The target was a protein from Methylobacteriaceae annotated as a predicted nuclease of the RNase H fold in the HicB family; the chain used here may be one domain of it. HicB proteins are best known as the antitoxin halves of bacterial toxin-antitoxin pairs. The binder was a nanobody, a single antibody domain that reaches its target mainly through three loops, CDR1 to CDR3. Every structure and every effect on binding described below was computed, and none was measured.

Target sequence: MQGYIAIIQPPDSSGEYAVVFPDVPGCASCGETFASAVEAGREALSLHLGSMRADGEALPVARSYETILADPDWAEERQGATLQLITPRALTGERVRVNITIDKGLLRQADEAAQARGLTRSGLIEDALAATIGA

Starting nanobody: QVQLVESGGRLVQTGGSLRLSCAASGDTSNIERMGWFRQAPGKEREFVAAIIVDNGRTYYADSVAGRFTISRDNAKNTVALQMNSLKPEDTAIYYCAAFSRTRGRRFYFYWGQGTQVTVSS

The predicted pose of the binder on its target:
Amino acid sequence: MQGYIAIIQPPDSSGEYAVVFPDVPGCASCGETFASAVEAGREALSLHLGSMRADGEALPVARSYETILADPDWAEERQGATLQLITPRALTGERVRVNITIDKGLLRQADEAAQARGLTRSGLIEDALAATIGA
Amino acid sequence: QVQLVESGGRLVQTGGSLRLSCAASGDTSNIERMGWFRQAPGKEREFVAAIIVDNGRTYYADSVAGRFTISRDNAKNTVALQMNSLKPEDTAIYYCAAFSRTRGRRFYFYWGQGTQVTVSS
Repeated sequence: MQGYIAIIQPPDSSGEYAVVFPDVPGCASCGETFASAVEAGREALSLHLGSMRADGEALPVARSYETILADPDWAEERQGATLQLITPRALTGERVRVNITIDKGLLRQADEAAQARGLTRSGLIEDALAATIGA
Repeated sequence: QVQLVESGGRLVQTGGSLRLSCAASGDTSNIERMGWFRQAPGKEREFVAAIIVDNGRTYYADSVAGRFTISRDNAKNTVALQMNSLKPEDTAIYYCAAFSRTRGRRFYFYWGQGTQVTVSS
């Protein structure tokens, strides 16, 4: 999965983080916490790119962190902000049932992380696998 | 600096249709995206639909795809949400939202106060 650099601005008086993607114009999200803003950004990115694919459009070119950091068009927006690579969710085909054995303590931590991100156990596992094998 | 006013929320029967409208006023020239979110009692706010201002691209949450249609009208500062085949699960407060970007400034999300949609069985 091709990831895109997000600019994540800290909250102002509104109390929400704002997330935008320099290489995906109009793609934006927000959240009350940094973690929820990142996950809302992942959802927004996934839907936006999915709509582009459905229309037969080429996906935007994803520029590197270093290129975005040096881009003068975004200099003011990234002051005080976090730049983070966000990968869209893998486009799912047919889901299949698999059986695995995982350390019980790790699985508990994974379930807690999934809940914090608004994901199911399966969703977190799929995201982690996509990140590992798509690197 | 952007004000959003929703209208059109009311009680409808399952299977019915409803059209929501949202008018944006104030400093609207830098709005890049408009859309709808909803929040049911006891649940987190969820995305419903969005339209990208400069190219008209739309996208929808899976739960409403094929039933709801977002559009901009001739005023360009007004978006509508046509909701067909309504289900009790669509009951929520519907919020209009706008994303604004001015080059060289902070990004902003603006929110309306919401309009109640109730779908009775």

Residues were numbered sequentially along each chain. The site on the target combined strands (Gln9, Ala18 to Val20, Ala28 to Cys30), a helix running from Glu43 to Asp55, a second helical stretch at Glu76 and Glu77, and loops carrying Asp12, Glu16, Gly26, Glu57 and Trp74. It was therefore a small greasy surface ringed by acidic side chains. The starting nanobody matched that pattern in the model. Its Phe99, Phe107 and Phe109 covered the strands, while Arg45, Arg57, Arg101, Arg103 and Arg106 paired with target acids. Each design below was made from the best one so far, called the parent.

## Design 1: Arg101Phe + Phe107Val

Both changes fell in CDR3. In the parent, Arg101 formed a salt bridge with target Glu77, packed against Trp74 and hydrogen-bonded to the backbone of Asp73. Phe107 lay over Ile7, Gln9, Ala18, Val20 and Glu77, and its backbone hydrogen-bonded to Gln9.

The design scored far below the parent, which was kept. The model did not place the variant reliably, so there were no new contacts to interpret. A likely factor was that phenylalanine at 101 could not replace arginine's charge beside Glu77.

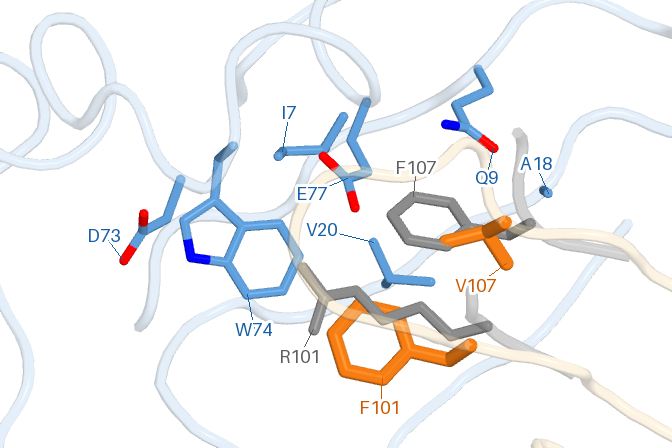
Arg101Phe and Phe107Val, with the old side chains in gray, the new ones in orange and target residues including Val20, Trp74 and Glu77 in blue. These views use one predicted model apiece and draw its polar contacts as dashes; the text follows the consensus of the predictions, so the two can differ.

## Design 2: Arg101Leu + Phe107Arg

The same positions were changed in the same parent. Leucine took the place of the arginine facing Asp73, Trp74 and Glu77, and arginine took the place of the phenylalanine on the strands.

This design too scored far below the parent and was dropped. Again no dependable pose emerged. Leucine, like phenylalanine, is uncharged, which fits the idea that position 101 needed its positive charge, though the change at 107 could equally have been to blame.

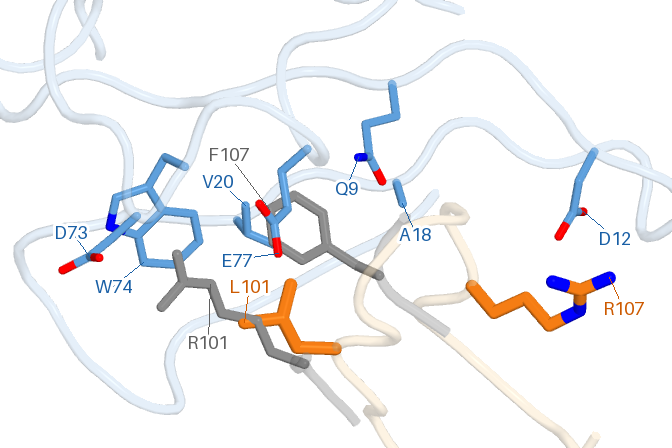
Arg101Leu and Phe107Arg, shown with target residues including Gln9, Val20, Trp74 and Glu77.

## Design 3: Thr58Tyr + Phe99Leu

Thr58, in CDR2, held target Ser51 through a backbone hydrogen bond. Phe99, in CDR3, packed on Val20 and Ala28.

The design scored below the parent, by a plain rather than a large margin, and the parent stood. The modelled placement was too uncertain to show which contacts survived. Leucine is greasy but lacks an aromatic ring, so it may have covered Val20 and Ala28 less well.

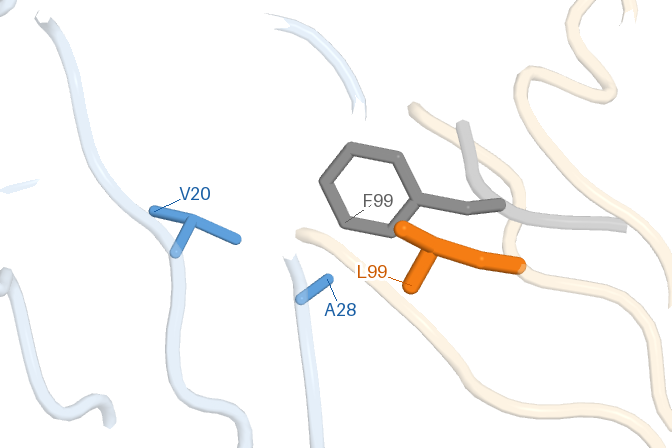
Phe99Leu, drawn against Val20 and Ala28 of the target.

## Design 4: Phe107Ser + Tyr108Thr

Phe107 still made the strand contacts described above. Its neighbor Tyr108 only grazed target Asp12.

Here the design scored above the parent and replaced it. Ser107 kept the backbone hydrogen bond to Gln9 and added a side-chain hydrogen bond to Glu77, while Thr108 touched Asp12 as lightly as tyrosine had. The gain may have come from placing a polar hydroxyl beside Glu77, although the two changes were not tested apart.

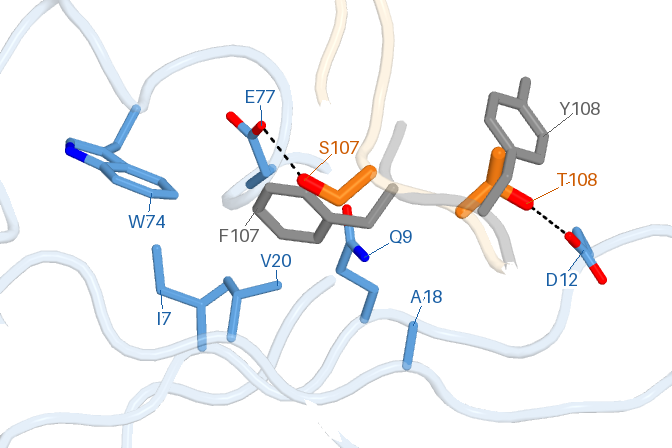
Phe107Ser and Tyr108Thr, with target residues including Gln9, Asp12, Val20 and Glu77.

## Design 5: Arg105Tyr + Arg106Trp

In the new parent, Arg105 had only loose contact with Glu76 and Glu77. Arg106 packed on Gln9 and used its side chain to hydrogen-bond to the backbone of Pro10.

The design scored far below the parent and was not carried forward. Tyr105 remained loosely placed near the two glutamates. Trp106 packed on Gln9 and Pro10, and binder Arg103 gained packing on Asp73, but the hydrogen bond to Pro10 disappeared, as did the one from the backbone of Ser107 to Gln9. The bulky aromatic pair probably added surface at the expense of those polar contacts.

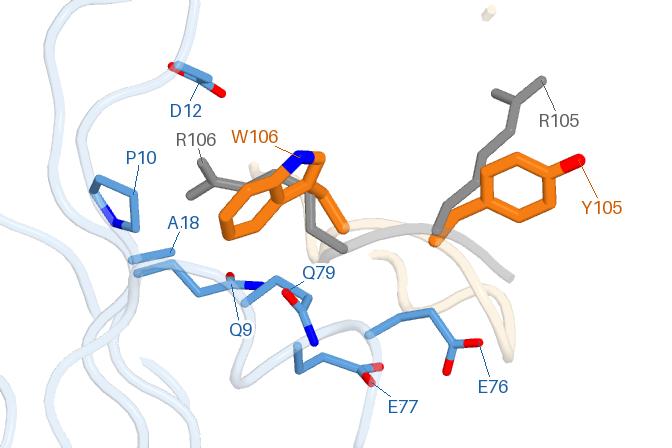
Arg105Tyr and Arg106Trp, beside target residues including Gln9, Pro10, Glu76 and Glu77.

## Design 6: Arg33Pro + Gly104Asp + Arg106Lys + Phe109His

Arg33, in CDR1, hydrogen-bonded to the backbone of Ala28. Gly104 sat loosely by Glu76, Arg106 held Gln9 and Pro10, and Phe109 packed on Ala28, Ser29 and Cys30.

The outcome was a score far below the parent, which remained in place. The variant had no trustworthy pose, and four simultaneous changes leave the cause open. One plausible contributor was Asp104, whose negative charge would have been brought close to Glu76.

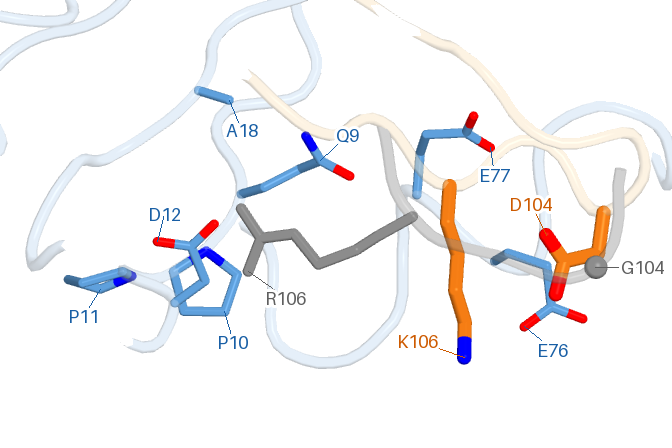
Gly104Asp and Arg106Lys, laid onto the earlier design's pose, with target residues including Gln9, Pro10, Asp12 and Glu76.

## Design 7: Phe99Met + Arg105Tyr + Arg106Ile + Phe109Ile

All four changes were in CDR3. Phe99 covered Val20 and Ala28, and Phe109 covered Ala28, Ser29 and Cys30. Arg105 was loosely near Glu76 and Glu77, and Arg106 contacted Gln9 and Pro10.

This combination scored far below the parent and was set aside. The prediction settled on no clear binding arrangement. Both phenylalanines had become aliphatic, so the loss of aromatic surface over the strands was a reasonable suspect, but not an isolated one.

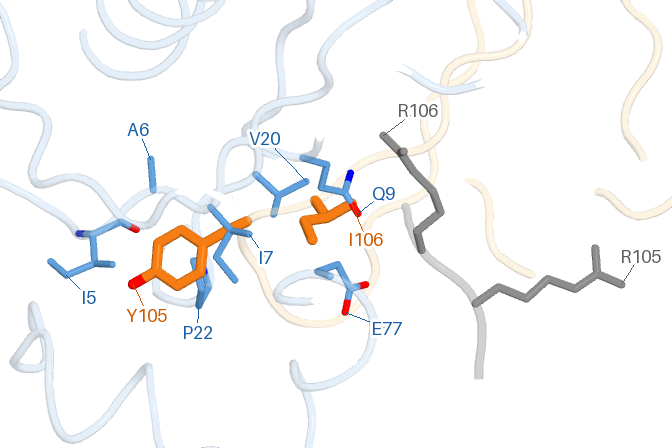
Arg105Tyr and Arg106Ile, laid onto the earlier design's pose, with target residues including Ile7, Gln9, Val20 and Glu77.

## Design 8: Arg57His + Arg106Thr

Arg57, in CDR2, was the most heavily engaged residue at the helix end. It made salt bridges with Asp55 and Glu57, hydrogen-bonded to the side chain and backbone of Ser51, and packed on Ser51 and Met52. Arg106 still contacted Gln9 and Pro10.

The score fell far below the parent's, and the parent was retained. No binding pose could be relied on. Histidine is shorter than arginine and mostly uncharged near neutral pH, so it was probably a poor substitute between two acids, although Arg106Thr may have contributed.

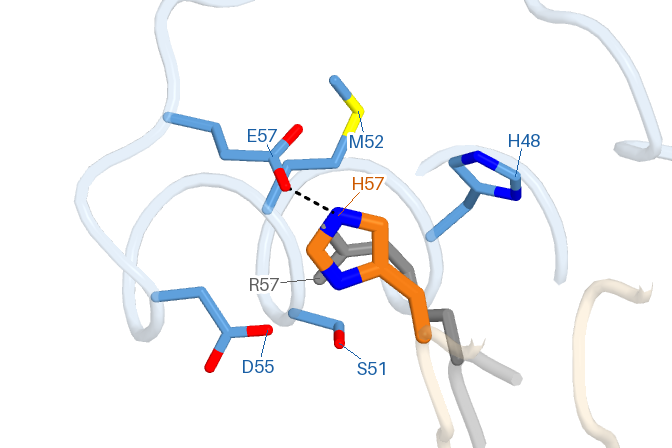
Arg57His, with His48, Ser51, Met52, Asp55 and Glu57 of the target.

## Design 9: Arg106Gln + Thr108Val

Arg106 was changed once more, together with Thr108, which lay lightly against Asp12.

The design scored below the parent and was discarded. Gln106 had only loose contacts, spread over Gln9, Pro10, Glu76, Glu77 and Gln79, and Val108 had no lasting contact at all. Valine has no polar group to offer Asp12, which may explain part of the drop.

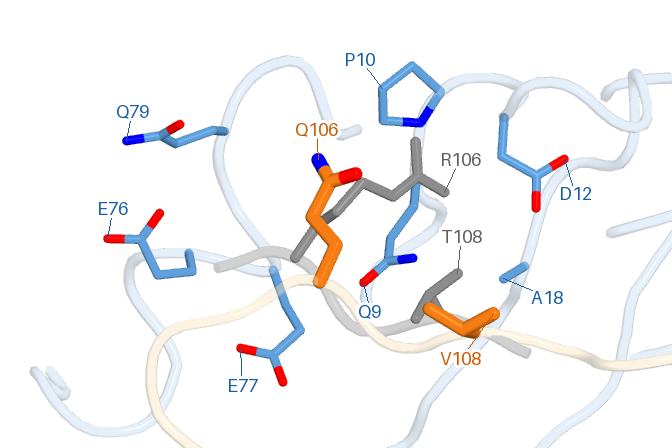
Arg106Gln and Thr108Val, with target residues including Gln9, Pro10, Asp12 and Gln79.

## Design 10: Ile52Val + Thr102Arg + Arg105Gly + Ser107Tyr

Ile52, in CDR2, packed on Gly26 and His48. Thr102 had no steady partner, Arg105 was loosely near Glu76 and Glu77, and Ser107 bonded to Gln9 and Glu77.

The design scored above the parent and became the new one. Tyr107 kept the backbone hydrogen bond to Gln9 and packed on Val20 and Glu77, while the backbone of Gly105 formed its own hydrogen bond to Gln9. Val52 kept only Gly26, and Arg102 had not yet found a steady contact. Elsewhere, Arg33 packed on Ala28, Arg57 packed on His48, and Arg101 gained a salt bridge with Glu76 while giving up Asp73 and Trp74. Tyrosine probably helped by joining an aromatic ring to a polar hydroxyl, but the four changes arrived together.

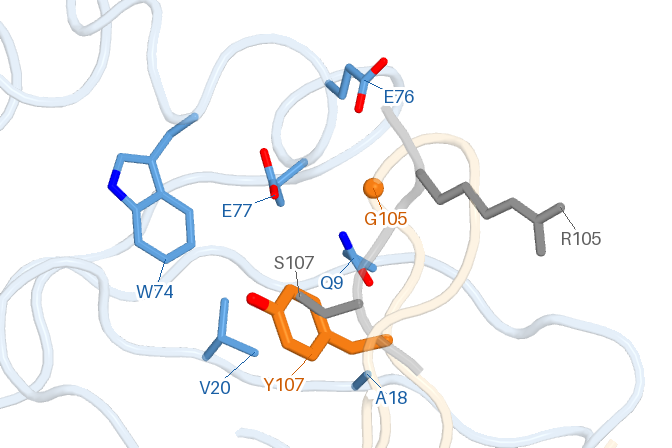
Arg105Gly and Ser107Tyr, with target residues including Gln9, Val20, Glu76 and Glu77.

## Design 11: Tyr107Phe + Phe109Val

Tyr107 had just taken up its place over Val20 and Glu77, and Phe109 still packed on Ala28, Ser29 and Cys30. The first change removed only a hydroxyl; the second removed an aromatic ring.

The design scored far below the parent and went no further. Phe107 kept the contacts of tyrosine and added Trp74. Val109, however, packed on Glu16 and Cys30 instead of covering Ala28 and Ser29, and Arg101 lost its salt bridge with Glu76. Valine's smaller surface was the likelier weakness, though the lost hydroxyl cannot be excluded.

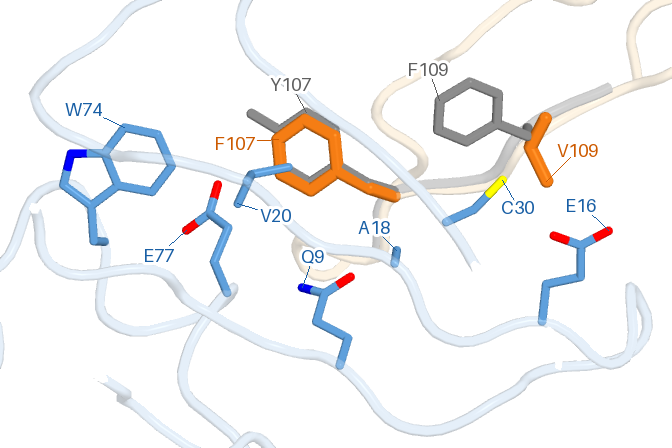
Tyr107Phe and Phe109Val, with target residues including Val20, Cys30, Trp74 and Glu77.

## Design 12: Arg33Ala + Arg106Ser

Arg33 packed on Ala28 and hydrogen-bonded to its backbone. In this parent Arg106 formed a salt bridge with Asp12, packed on it, and hydrogen-bonded to the backbone of Pro10.

The design scored above the parent and took its place. Yet Ala33 made only slight contact with Gly26, and Ser106 only slight contact with Gln9. The listed contacts do not account for the gain. Possibly the long, charged arginines had cost more to hold at the interface than they returned.

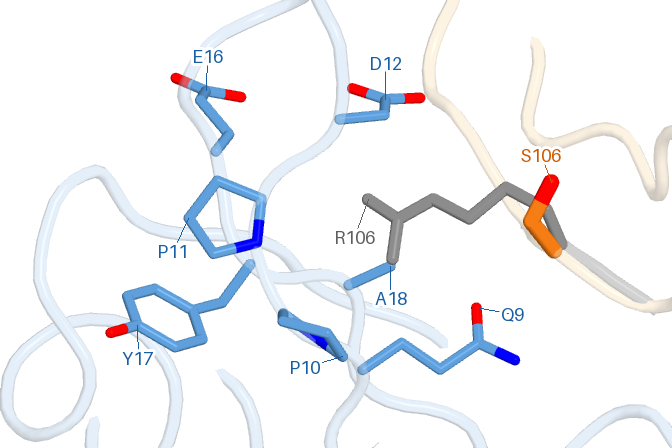
Arg106Ser, with target residues including Gln9, Pro10, Asp12 and Glu16.

## Design 13: Thr58Arg + Phe99Tyr + Gly104Glu + Phe109Leu

Thr58 held Ser51 through its backbone, Phe99 packed on Val20 and Ala28, Gly104 brushed Glu76, and Phe109 covered Ala28, Ser29 and Cys30.

The score was far below the parent's, so the parent was kept. The model offered no pose firm enough to read. Glu104 would have put a negative charge near Glu76, a plausible penalty among several.

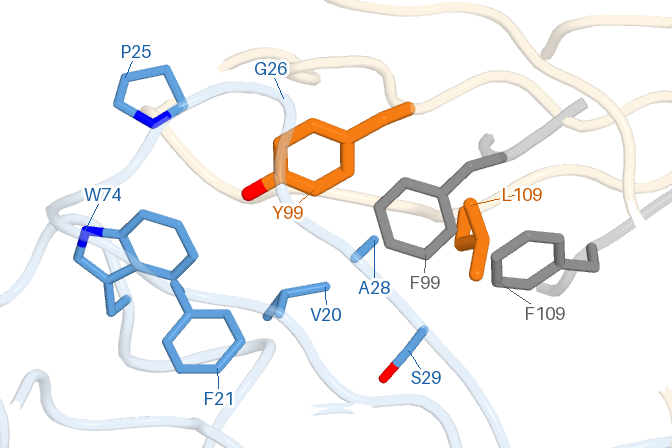
Phe99Tyr and Phe109Leu, with target residues including Val20, Gly26, Ala28 and Ser29.

## Design 14: Glu32Arg + Gly104Asn + Gly105Asn + Ser106Arg

Glu32, in CDR1, lightly touched Gly26, and Gly104 did the same at Glu76. The backbone of Gly105 bonded to Gln9, and Ser106 lay loosely beside that residue.

The design scored below the parent and was rejected, despite some new contacts. Asn105 kept the backbone bond to Gln9, hydrogen-bonded to Glu76 and packed on Glu76 and Glu77. Arg106 hydrogen-bonded to the backbone of Gln79. Arg32 touched Gly26 no more firmly than before, and Asn104 had no steady contact. Arg101 lost its salt bridge with Glu76, a charged pairing that the new polar contacts may not have repaid.

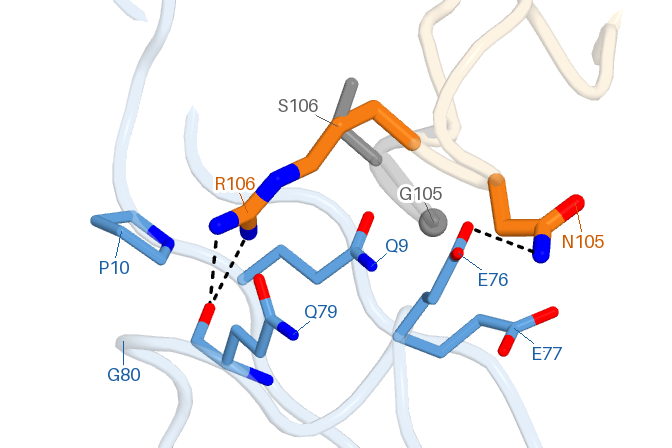
Gly105Asn and Ser106Arg, with target residues including Gln9, Glu76, Glu77 and Gln79.

## Design 15: Gly105Lys + Ser106Arg

Gly105 and Ser106 were changed again, starting from the same contacts with Gln9.

The design scored below the parent, which stayed. Arg106 packed on Gln9 and hydrogen-bonded to the backbone of Pro10, Arg101 returned to Asp73 and Trp74, and Arg103 formed a salt bridge with Asp73. In exchange, Arg101 lost Glu76 and Arg102 lost a salt bridge with Asp12. Lys105 hovered near Glu76 and Glu77 without the backbone bond to Gln9. The added positive charge seems to have rearranged the acidic contacts rather than improved them.

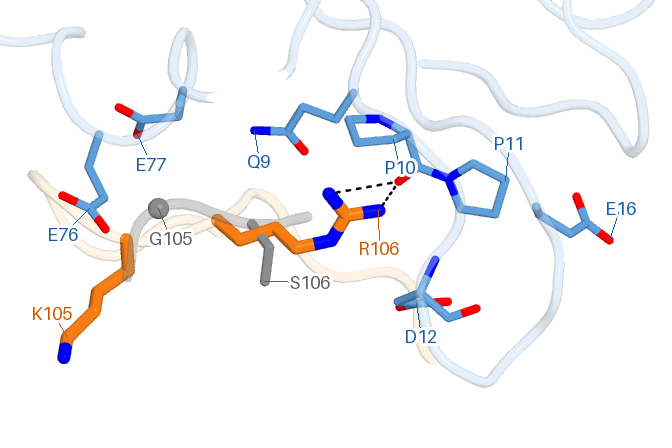
Gly105Lys and Ser106Arg, with target residues including Gln9, Pro10, Asp12 and Glu76.

## Design 16: Glu32Val + Gly105Lys

Lysine was placed at 105 once more, this time with the lightly engaged Glu32 replaced by valine.

The design scored far below the parent and was not adopted. Val32 touched Gly26 as faintly as glutamate had. Lys105 again lacked the bond to Gln9, and Arg101 again lost Glu76. Thr108 gained a hydrogen bond to Asp12 and Trp111 packed on Cys30, so the contacts do not explain so large a drop.

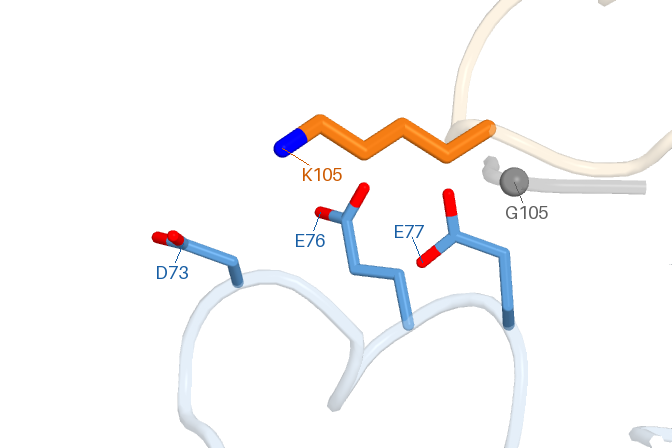
Gly105Lys, with Asp73, Glu76 and Glu77 of the target.

## The best design

The parent formed at design 12 was therefore the best overall, and it scored far above the starting nanobody. It carried Arg33Ala, Ile52Val, Thr102Arg, Arg105Gly, Arg106Ser, Phe107Tyr and Tyr108Thr.

Best sequence: QVQLVESGGRLVQTGGSLRLSCAASGDTSNIEAMGWFRQAPGKEREFVAAIVVDNGRTYYADSVAGRFTISRDNAKNTVALQMNSLKPEDTAIYYCAAFSRRRGGSYTFYWGQGTQVTVSS

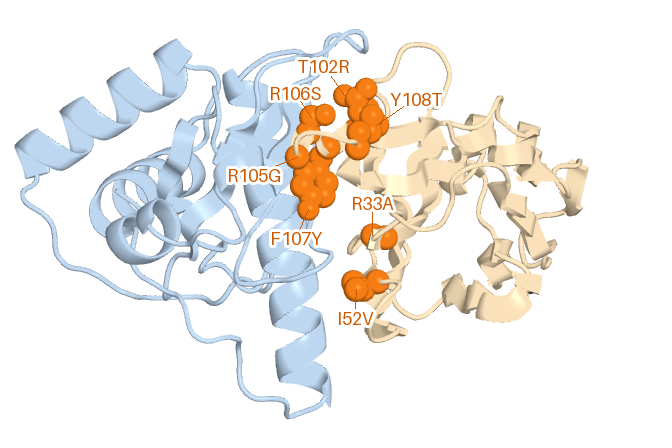
The whole final complex, with the target in pale blue, the binder in pale orange and the side chains that differ from the start as orange spheres.

## What this target wants from a binder

The predictions favored aromatic cover over the target's strands. Phe99 on Val20 and Ala28, and Phe109 on Ala28, Ser29 and Cys30, were kept throughout; every design that replaced either scored lower, though always with other changes present. At 107, serine and then tyrosine appeared in designs that scored higher, which favors a hydroxyl there, with tyrosine adding packing on Val20.

Around that center, the predictions favored well-placed positive charge. Arg57 served Asp55 and Glu57, Arg101 served Glu76 and Glu77, Arg102 served Asp12, and Arg45 served Glu16. Replacing Arg57 or Arg101 accompanied large drops, but neither was tested alone. More arginine was not automatically better: the best design had alanine at 33 and serine at 106, and restoring Arg106 accompanied lower scores.

Small residues suited the tip of CDR3. Gly105 bonded to Gln9 through its backbone, and asparagine or lysine there came with lower scores. Gly104 was best left alone, with acidic replacements especially doubtful beside Glu76. Thr58, whose backbone held Ser51, was also best kept. Because nearly all these lessons come from combined changes, single changes at 105, 106, 107 and 109 would be the most informative next comparisons.